Q: The target is a MIP18 family-like domain-containing protein: MIEEEEVWEKLEKVEDPEFGTSMVEMGLIDSVKIKDETVQVRFHLTAPMCPPTFALDMGEQIKESVSDIEGVESVAVQVKNHNRAEELNQRLEEG

The starting antibody Fv, numbered sequentially along each chain: VH: EVQLQQPGPVLVKPGASVRMSCKASGYTFTDYSMNWVKQSHGKSLEWIGIISPFVGVAKYNQKFKGKATLTVDTSSSTAYMELNSLTSEDSAVYYCTRGELIGDDHWVILYWGQGTSVTVSS VL: DVVLTQTPLSLPVNIGDQASISCKSTKSVYEYRGHTALDWYLQKPGQSPQLLIYLVSNRASGVPDRFSGSGSGTDFTLKISRVEAEDLGVYYCFQYGGEFTFGSGTKLEIK

Computed backbone of the complex, before any changes:
Amino acid sequence: MIEEEEVWEKLEKVEDPEFGTSMVEMGLIDSVKIKDETVQVRFHLTAPMCPPTFALDMGEQIKESVSDIEGVESVAVQVKNHNRAEELNQRLEEG
Amino acid sequence: EVQLQQPGPVLVKPGASVRMSCKASGYTFTDYSMNWVKQSHGKSLEWIGIISPFVGVAKYNQKFKGKATLTVDTSSSTAYMELNSLTSEDSAVYYCTRGELIGDDHWVILYWGQGTSVTVSS
Amino acid sequence: DVVLTQTPLSLPVNIGDQASISCKSTKSVYEYRGHTALDWYLQKPGQSPQLLIYLVSNRASGVPDRFSGSGSGTDFTLKISRVEAEDLGVYYCFQYGGEFTFGSGTKLEIK
């Protein structure tokens, strides 16, 4: 059984590379949804024109941190409001 | 083209506060963060802090916490910095700056305002 | 926490001389996928700083090839092969990687 609170605790440890501050503290998490053994996380960055690799790195950190929770079998991440969101989400889905 | 318009020189008394503006044009204001940089009379540059108009969050150099306050007004595409409790050490030129992306993984400080000269004098 | 120290602080030259400026960091400069986030800026008299070199060694648009950058880890160098009058001003190295830090500055000036 996956607890949403545990997901948020993992997300608190993921930092924005430009501000060096927790993405949770900065309000960058748009939603957390849990269905069965899958956790979906949607997030945005501090600006739509941030370097694309910041989005990829944060997305991968989210996957790694959330996958560490007992009962989680997959983590889906989606970046929102980035100027290259479609491309980045394709890359994050494949990883 | 991208422009960051800052007001001209200001003279203020010790102990007062000053609020200076940085009017952005030539791009979508919320697409990029804004930095502020201090240059003391002929000396090195010091980063003061950064503010994101997109999320409304600021981060400060520890040296400037409590001294500087960064805000934005997205309706006028303007960033502001307020300096409080002014002393002669606050006399400097203050720049607003905006980054630009190079490749996929690096930004540089590409756009600078012309700077606002603040002189603290009794 | 990162401090960037430039030497020399003042570099008097004649036009046509070669110039070399050192930037040393107290910690390894941030590196991502082999790219070190160390940039150089030039502030000409009466102007705002302008980008000169990015990612250690890449010249910004419009920067002549007499400028070159090198280095890694904590030690970085900017060289000018033949100084011209338009090169005079103050040079700053810069890094970001958790913190945004300018170097102490090097003033290139005529002897």
């Amino acid at each position: 059984m996956i607890e949403e609170e545990e997901v948020w605790e993992k997300l608190e440890k993921v930092e924005d590379p430009e501000f060096g501050t927790s993405m949770v503290e900065m309000g960058l998490i748009d939603s957390v949804k849990i269905k069965d053994e899958t956790v979906q996380v949607r997030f945005h960055l501090t600006a739509p024109m941030c370097p694309p690799t910041f989005a990829l790195d944060m997305g991968e950190q989210i996957k790694e941190s959330v996958s560490d929770i007992e009962g989680v079998e997959s983590v889906a991440v989606q970046v929102k409001n980035h100027n290259r969101a479609e491309e980045l989400n394709q890359r994050l889905e494949e990883g | 083209e991208v422009q960051l318009q800052q007001p001209g020189p200001v003279l203020v008394k010790p102990g007062a506060s000053v609020r200076m503006s940085c009017k952005a044009s030539g791009y979508t204001f919320t697409d990029y963060s804004m930095n502020w940089v201090k240059q003391s009379h002929g000396k090195s540059l010091e980063w003061i802090g950064i503010i994101s108009p997109f999320v409304g969050v600021a981060k400060y150099n520890q040296k400037f916490k409590g001294k500087a306050t960064l805000t934005v007004d997205t309706s006028s595409s303007t960033a502001y910095m307020e300096l409080n409790s002014l002393t002669s050490e606050d006399s400097a030129v203050y720049y607003c700056t905006r980054g630009e992306l190079i490749g996929d993984d690096h930004w540089v400080i590409l756009y600078w305002g012309q700077g606002t000269s603040v002189t603290v004098s009794s | 926490d990162v401090v960037l120290t430039q030497t020399p602080l003042s570099l008097p030259v004649n036009i046509g001389d070669q110039a070399s400026i050192s930037c040393k960091s107290t910690k390894s400069v941030y590196e991502y996928r082999g790219h070190t986030a160390l940039d150089w800026y030039l502030q000409k008299p009466g102007q705002s700083p302008q980008l000169l070199i990015y990612l250690v060694s890449n010249r910004a648009s419009g920067v002549p090839d007499r400028f070159s950058g090198s280095g890694s880890g904590t030690d970085f160098t900017l060289k000018i092969s033949r100084v011209e009058a338009e090169d005079l001003g103050v040079y700053y190295c810069f890094q970001y990687g958790g913190e945004f830090t300018f170097g102490s500055g090097t003033k290139l000036e005529i002897k």

A: All structures and binding changes here are predictions, not laboratory measurements.

Q: Would heavy F54P with light Y96F improve predicted binding over the starting design?

A: No, it is a setback. In CDR-H2, heavy F54 lies against target H44, T46, A47, P48 and N81, whereas proline only grazes T46. Light F96 keeps tyrosine's contact with target F54, so losing the broad heavy-chain ring is the likelier cause.

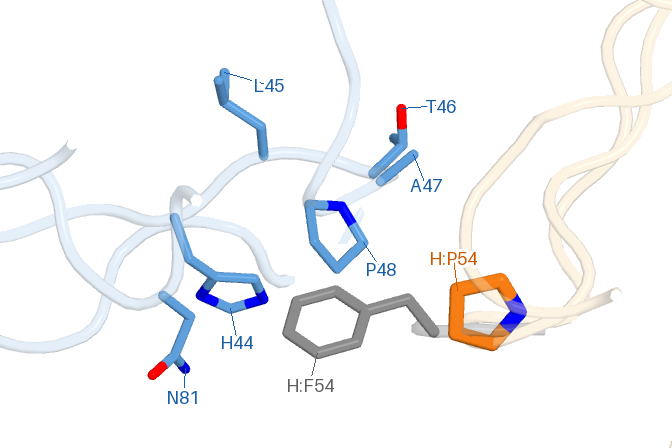
Heavy F54P beside target H44, T46, P48 and N81, with the old side chain gray, the new one orange and the target blue. Dashes in these pictures mark polar contacts in a single prediction; some don't hold up in repeat predictions, and the text doesn't count them.

Q: Do light R33K and G98E undermine the best design so far?

A: Yes, severely: no reliable complex is predicted. Light R33 has no steady contact beforehand, and light G98 just brushes target P17. Glutamate may add unwelcome bulk and charge to CDR-L3, but the contacts don't settle it.

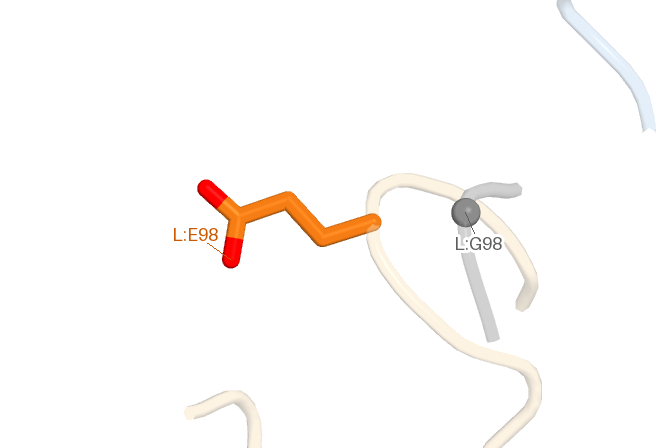
Light G98E, with no target residue close enough to draw.

Q: How does heavy T30Y with F54K compare in predicted affinity?

A: It falls far short, with no trustworthy binding position. Heavy T30 only skims target P48, while lysine replaces the well-packed heavy F54 ring with a flexible, charged chain. Either edit could contribute.

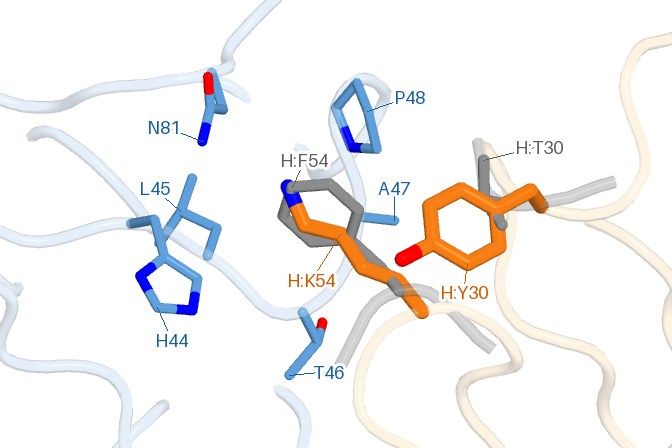
Heavy F54K and T30Y near target H44, T46, P48 and N81.

Q: True or false: heavy V55E with light Y96N is predicted to bind less tightly.

A: True, by a wide margin, and the antibody's placement becomes uncertain. Originally heavy V55 rests on target T46 and light Y96 on target F54. Both replacements are more polar and may suit these packing sites poorly.

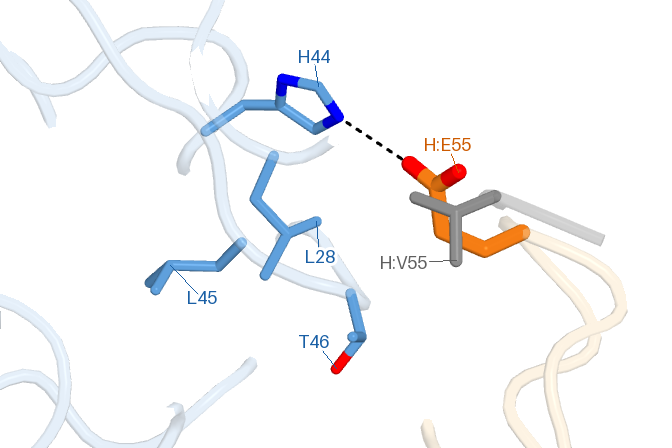
Heavy V55E near target L28, H44 and T46.

Q: Is heavy S52Y with light Y32S predicted to be better, worse or the same?

A: Worse. Heavy Y52 gains a hydrogen bond to target E18 but loses serine's bond to the T46 backbone and its contact with F19. Light S32 hydrogen-bonds to target D57 but gives up tyrosine's packing on T53 and D57. The new bonds apparently don't repay those losses.

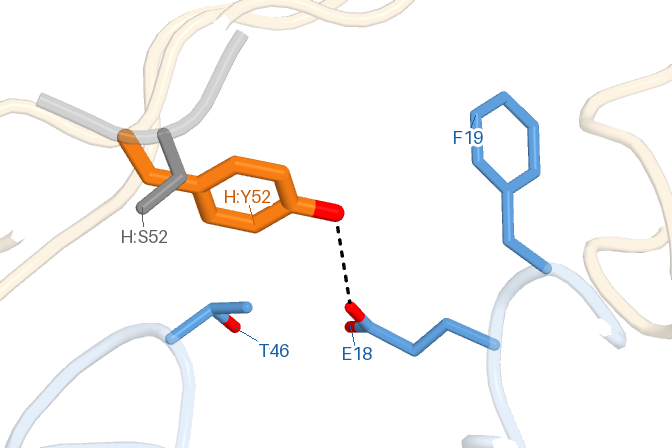
Heavy S52Y among target E18, F19 and T46.

Q: Would heavy F54K with D104E improve on the best design so far?

A: No, a setback is predicted. Heavy K54 merely grazes target T46 and P48. In CDR-H3, heavy D104 contacts target P52, hydrogen-bonds with T53 and forms a salt bridge with R84; the longer glutamate has only a backbone hydrogen bond to R84. Salt bridges appear elsewhere without rescuing the design.

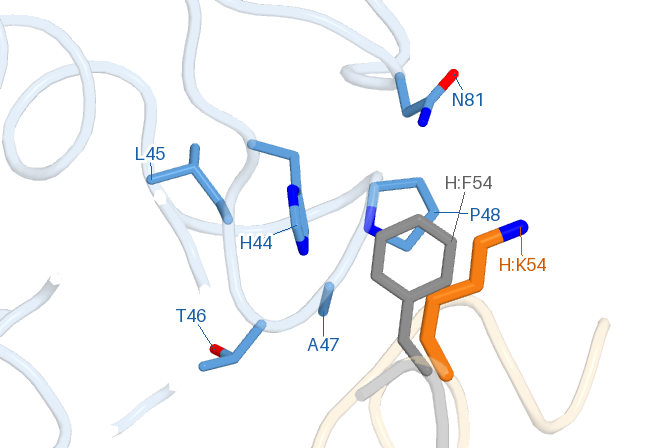
Heavy F54K beside target H44, T46, P48 and N81.

Q: Does heavy S33N undermine predicted binding?

A: No, it builds on it greatly and is carried forward. In CDR-H1, serine hardly reaches target E18, F19, T46 and A47. Asparagine hydrogen-bonds to E18 and T46 and leans on F19. Its longer amide side chain seems well sized to link these target loops.

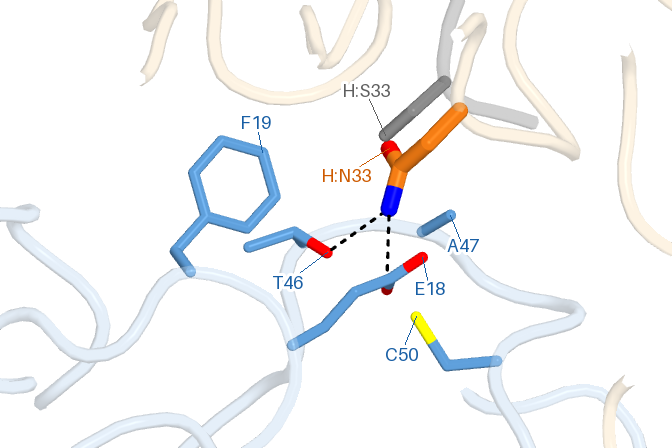
Heavy S33N among target E18, F19, T46 and A47.

Q: How does heavy H106F with W107L compare with the best design so far?

A: It outperforms it in the prediction, and both edits stay. Heavy H106 has no lasting contact, but phenylalanine settles on target T53. Heavy W107 contacts target P51, while leucine also reaches E18 and F54. CDR-H3 probably fits this largely nonpolar patch better, though the credit can't be divided.

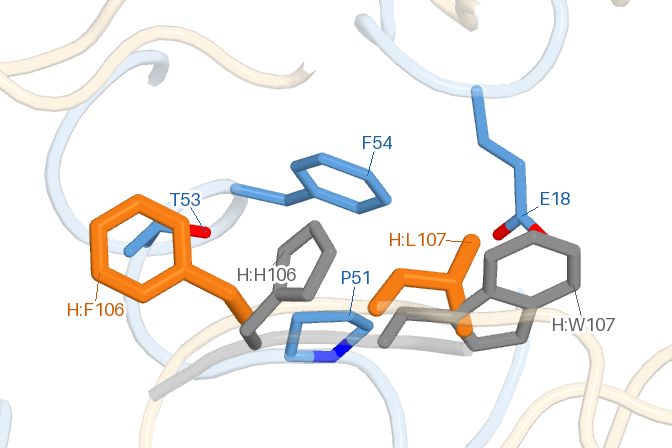
Heavy W107L and H106F with target E18, P51, T53 and F54.

Q: True or false: heavy D105E with L107F weakens predicted binding.

A: False; it is roughly equal, so neither is kept. Heavy E105 retains aspartate's contacts with target P52 and T53 while its salt bridge moves from R84 to R91. Heavy F107 holds target P51 and F54 but loses E18. Similar chemistry seems to do a similar job.

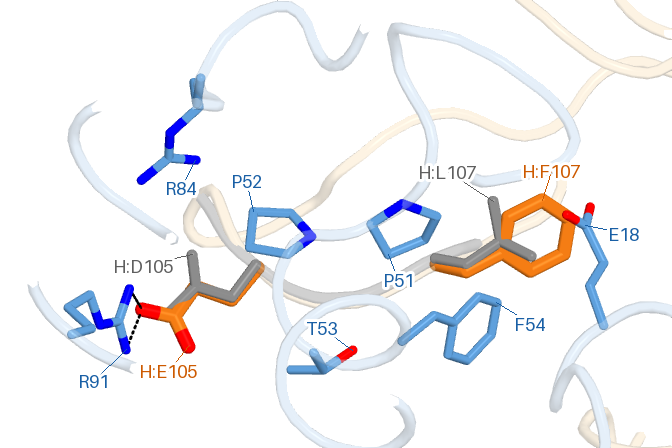
Heavy D105E and L107F with target P51, T53, F54, R84 and R91.

Q: Is heavy Y32W with I50V better, worse or the same?

A: Worse, as modelled. Tryptophan sits on target M49 just as tyrosine does. The shorter heavy V50 keeps target F19 but no longer reaches E18, and light F100 loses E18 too. Looser packing around that glutamate is a plausible cause.

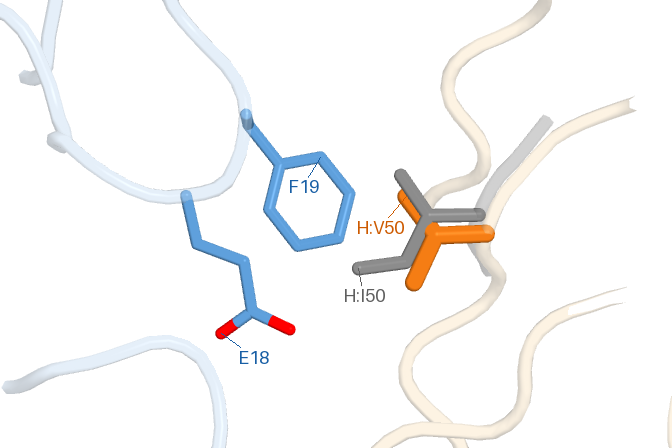
Heavy I50V beside target E18 and F19.

Q: Would heavy T30F improve predicted binding?

A: No, it is a lateral change and isn't kept. Threonine brushes target A47 and P48, and phenylalanine only P48, although heavy D31 now packs there. This edge position seems to offer a ring little to hold.

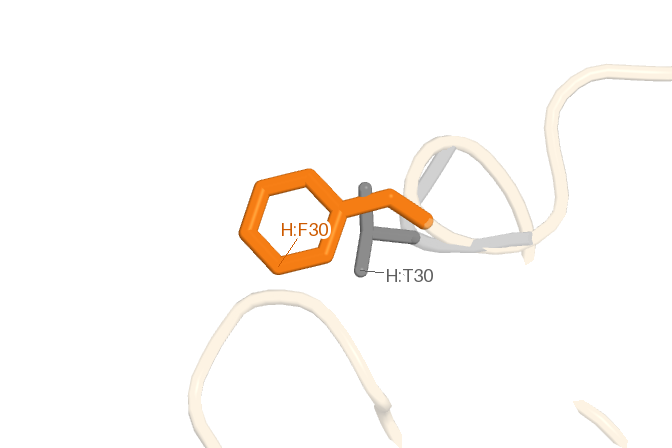
Heavy T30F, with no target residue within drawing range.

Q: Do heavy Y32F and light Y30A undermine the best design so far?

A: Yes, predicted binding drops. Heavy F32 keeps the contact with target M49. In CDR-L1, light Y30 covers target P17 and F54 and hydrogen-bonds to D57, all of which alanine loses. Light Y32 shifts toward P17 and F54, abandoning T53, L56 and E60. The missing light-chain ring probably matters most.

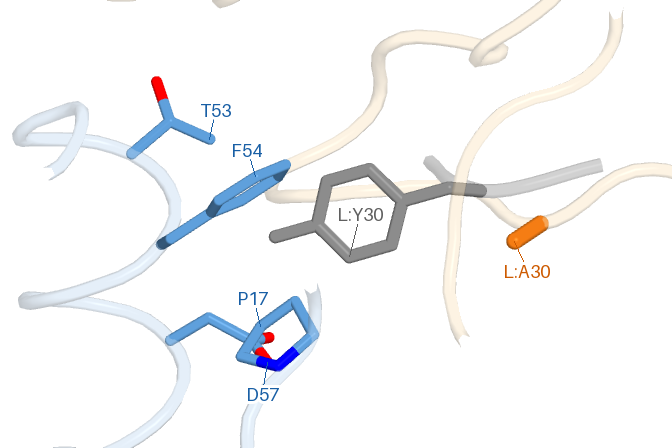
Light Y30A near target P17, T53, F54 and D57.

Q: How does heavy G99K with light F100Y compare in predicted affinity?

A: It outperforms the best design so far, and both edits are adopted. Heavy G99 has no steady contact, whereas lysine forms a salt bridge with target E18. Light F100 packs against E18, and tyrosine's hydroxyl allows a hydrogen bond to its backbone. Both plausibly help by supplying polar partners. Heavy D104 also takes over bonding to target T53 that heavy D105 loses.

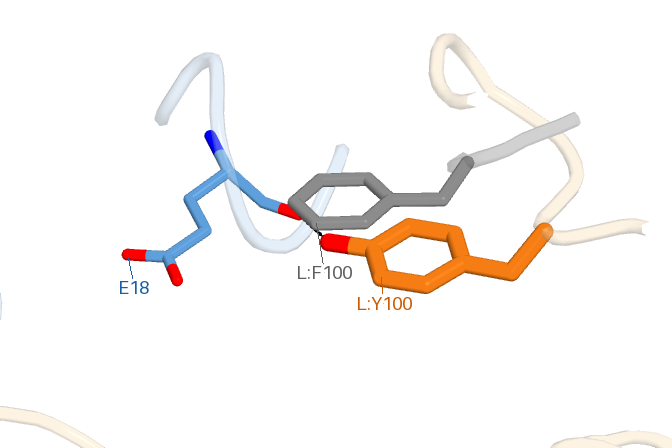
Light F100Y beside target E18.

Q: True or false: heavy N33H with D104V is predicted to bind less tightly.

A: True. Histidine preserves asparagine's hydrogen bonds to target E18 and T46 and adds packing. Valine keeps the contacts with target P52 and T53 but cannot form the R84 salt bridge. That loss may explain the drop, though heavy K59 also loses its bond to the target F19 backbone.

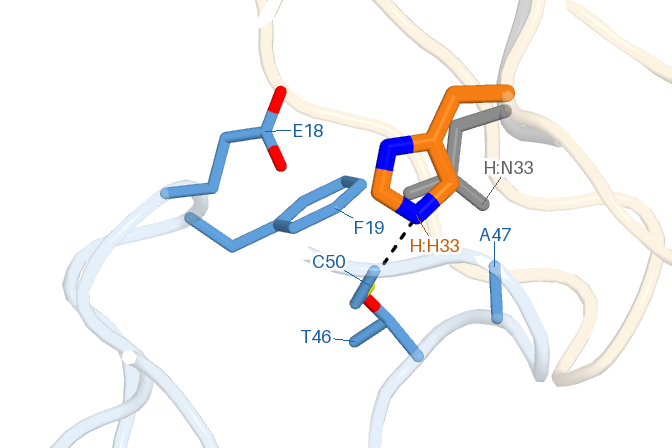
Heavy N33H among target E18, F19, T46 and A47.

Q: Is heavy Y32L predicted to be better, worse or the same?

A: About the same, so tyrosine stays. Leucine lies against target M49, as tyrosine, tryptophan and phenylalanine all do. The position appears to need nonpolar surface but not a ring.

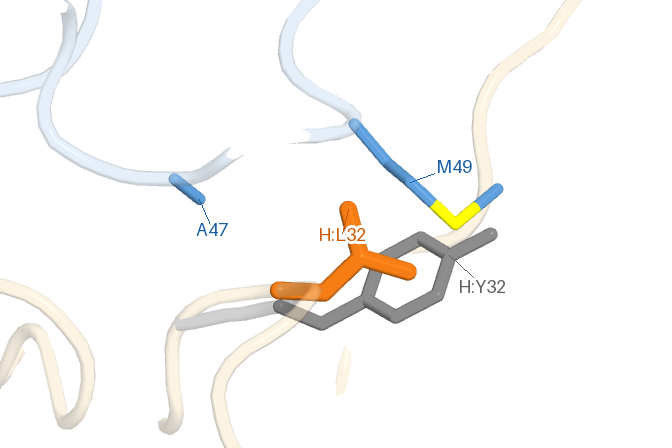
Heavy Y32L beside target A47 and M49.

Q: Would heavy K99Y improve on the best design so far?

A: No, it is a predicted setback. Tyrosine trades the salt bridge with target E18 for a hydrogen bond to the M49 backbone, and heavy L101 slips from target P52 toward M49 and C50. This single edit supports the value of a positive charge facing E18.

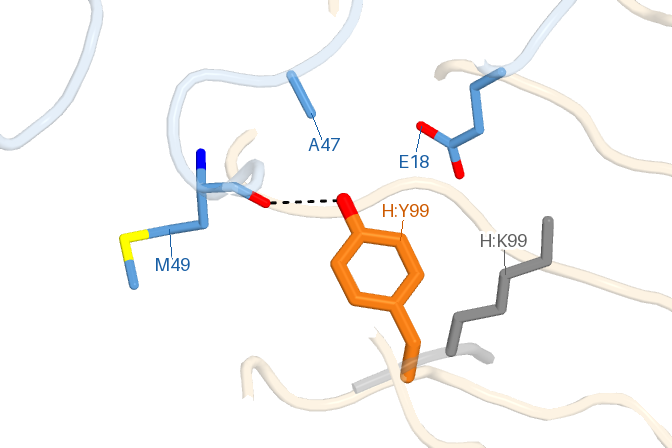
Heavy K99Y with target E18, A47 and M49.

Q: Which design is best overall?

A: The one carrying heavy S33N, G99K, H106F and W107L with light F100Y. It is predicted to bind far better than the start, with a confidently modelled interface: VH: EVQLQQPGPVLVKPGASVRMSCKASGYTFTDYNMNWVKQSHGKSLEWIGIISPFVGVAKYNQKFKGKATLTVDTSSSTAYMELNSLTSEDSAVYYCTRKELIGDDFLVILYWGQGTSVTVSS VL: DVVLTQTPLSLPVNIGDQASISCKSTKSVYEYRGHTALDWYLQKPGQSPQLLIYLVSNRASGVPDRFSGSGSGTDFTLKISRVEAEDLGVYYCFQYGGEYTFGSGTKLEIK

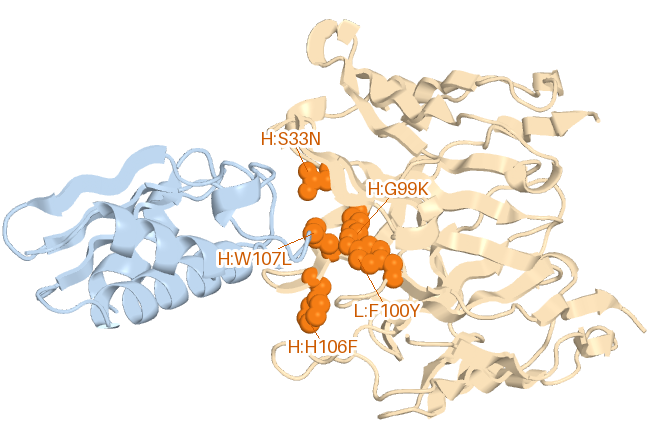
The final complex, with the target pale blue, the binder pale orange and the changed side chains as orange spheres.

Q: What does this target want from a binder?

A: The predictions favor surrounding target E18 with polar partners: an amide at heavy 33 that also reaches target T46, a positive charge at heavy 99, and tyrosine at light 100. Nearby, heavy I50 and K59 hold target F19, and the small heavy S52 bonds to the T46 backbone.

They also favor a ring at heavy 54 across the target's H44 to P48 loop, nonpolar side chains at heavy 55, 101, 106 and 107, aspartate at heavy 104 facing target R84, and tyrosines at light 30 and 32 near the target's T53 to D57 helix. Heavy 30 and 32 appear tolerant.

The predictions argue against removing heavy K99's charge. With less certainty, since those edits come in pairs, they discourage replacing the interface rings at heavy 54 or light 30, 32 and 96 with small or polar residues, and placing glutamate at heavy 55 or light 98.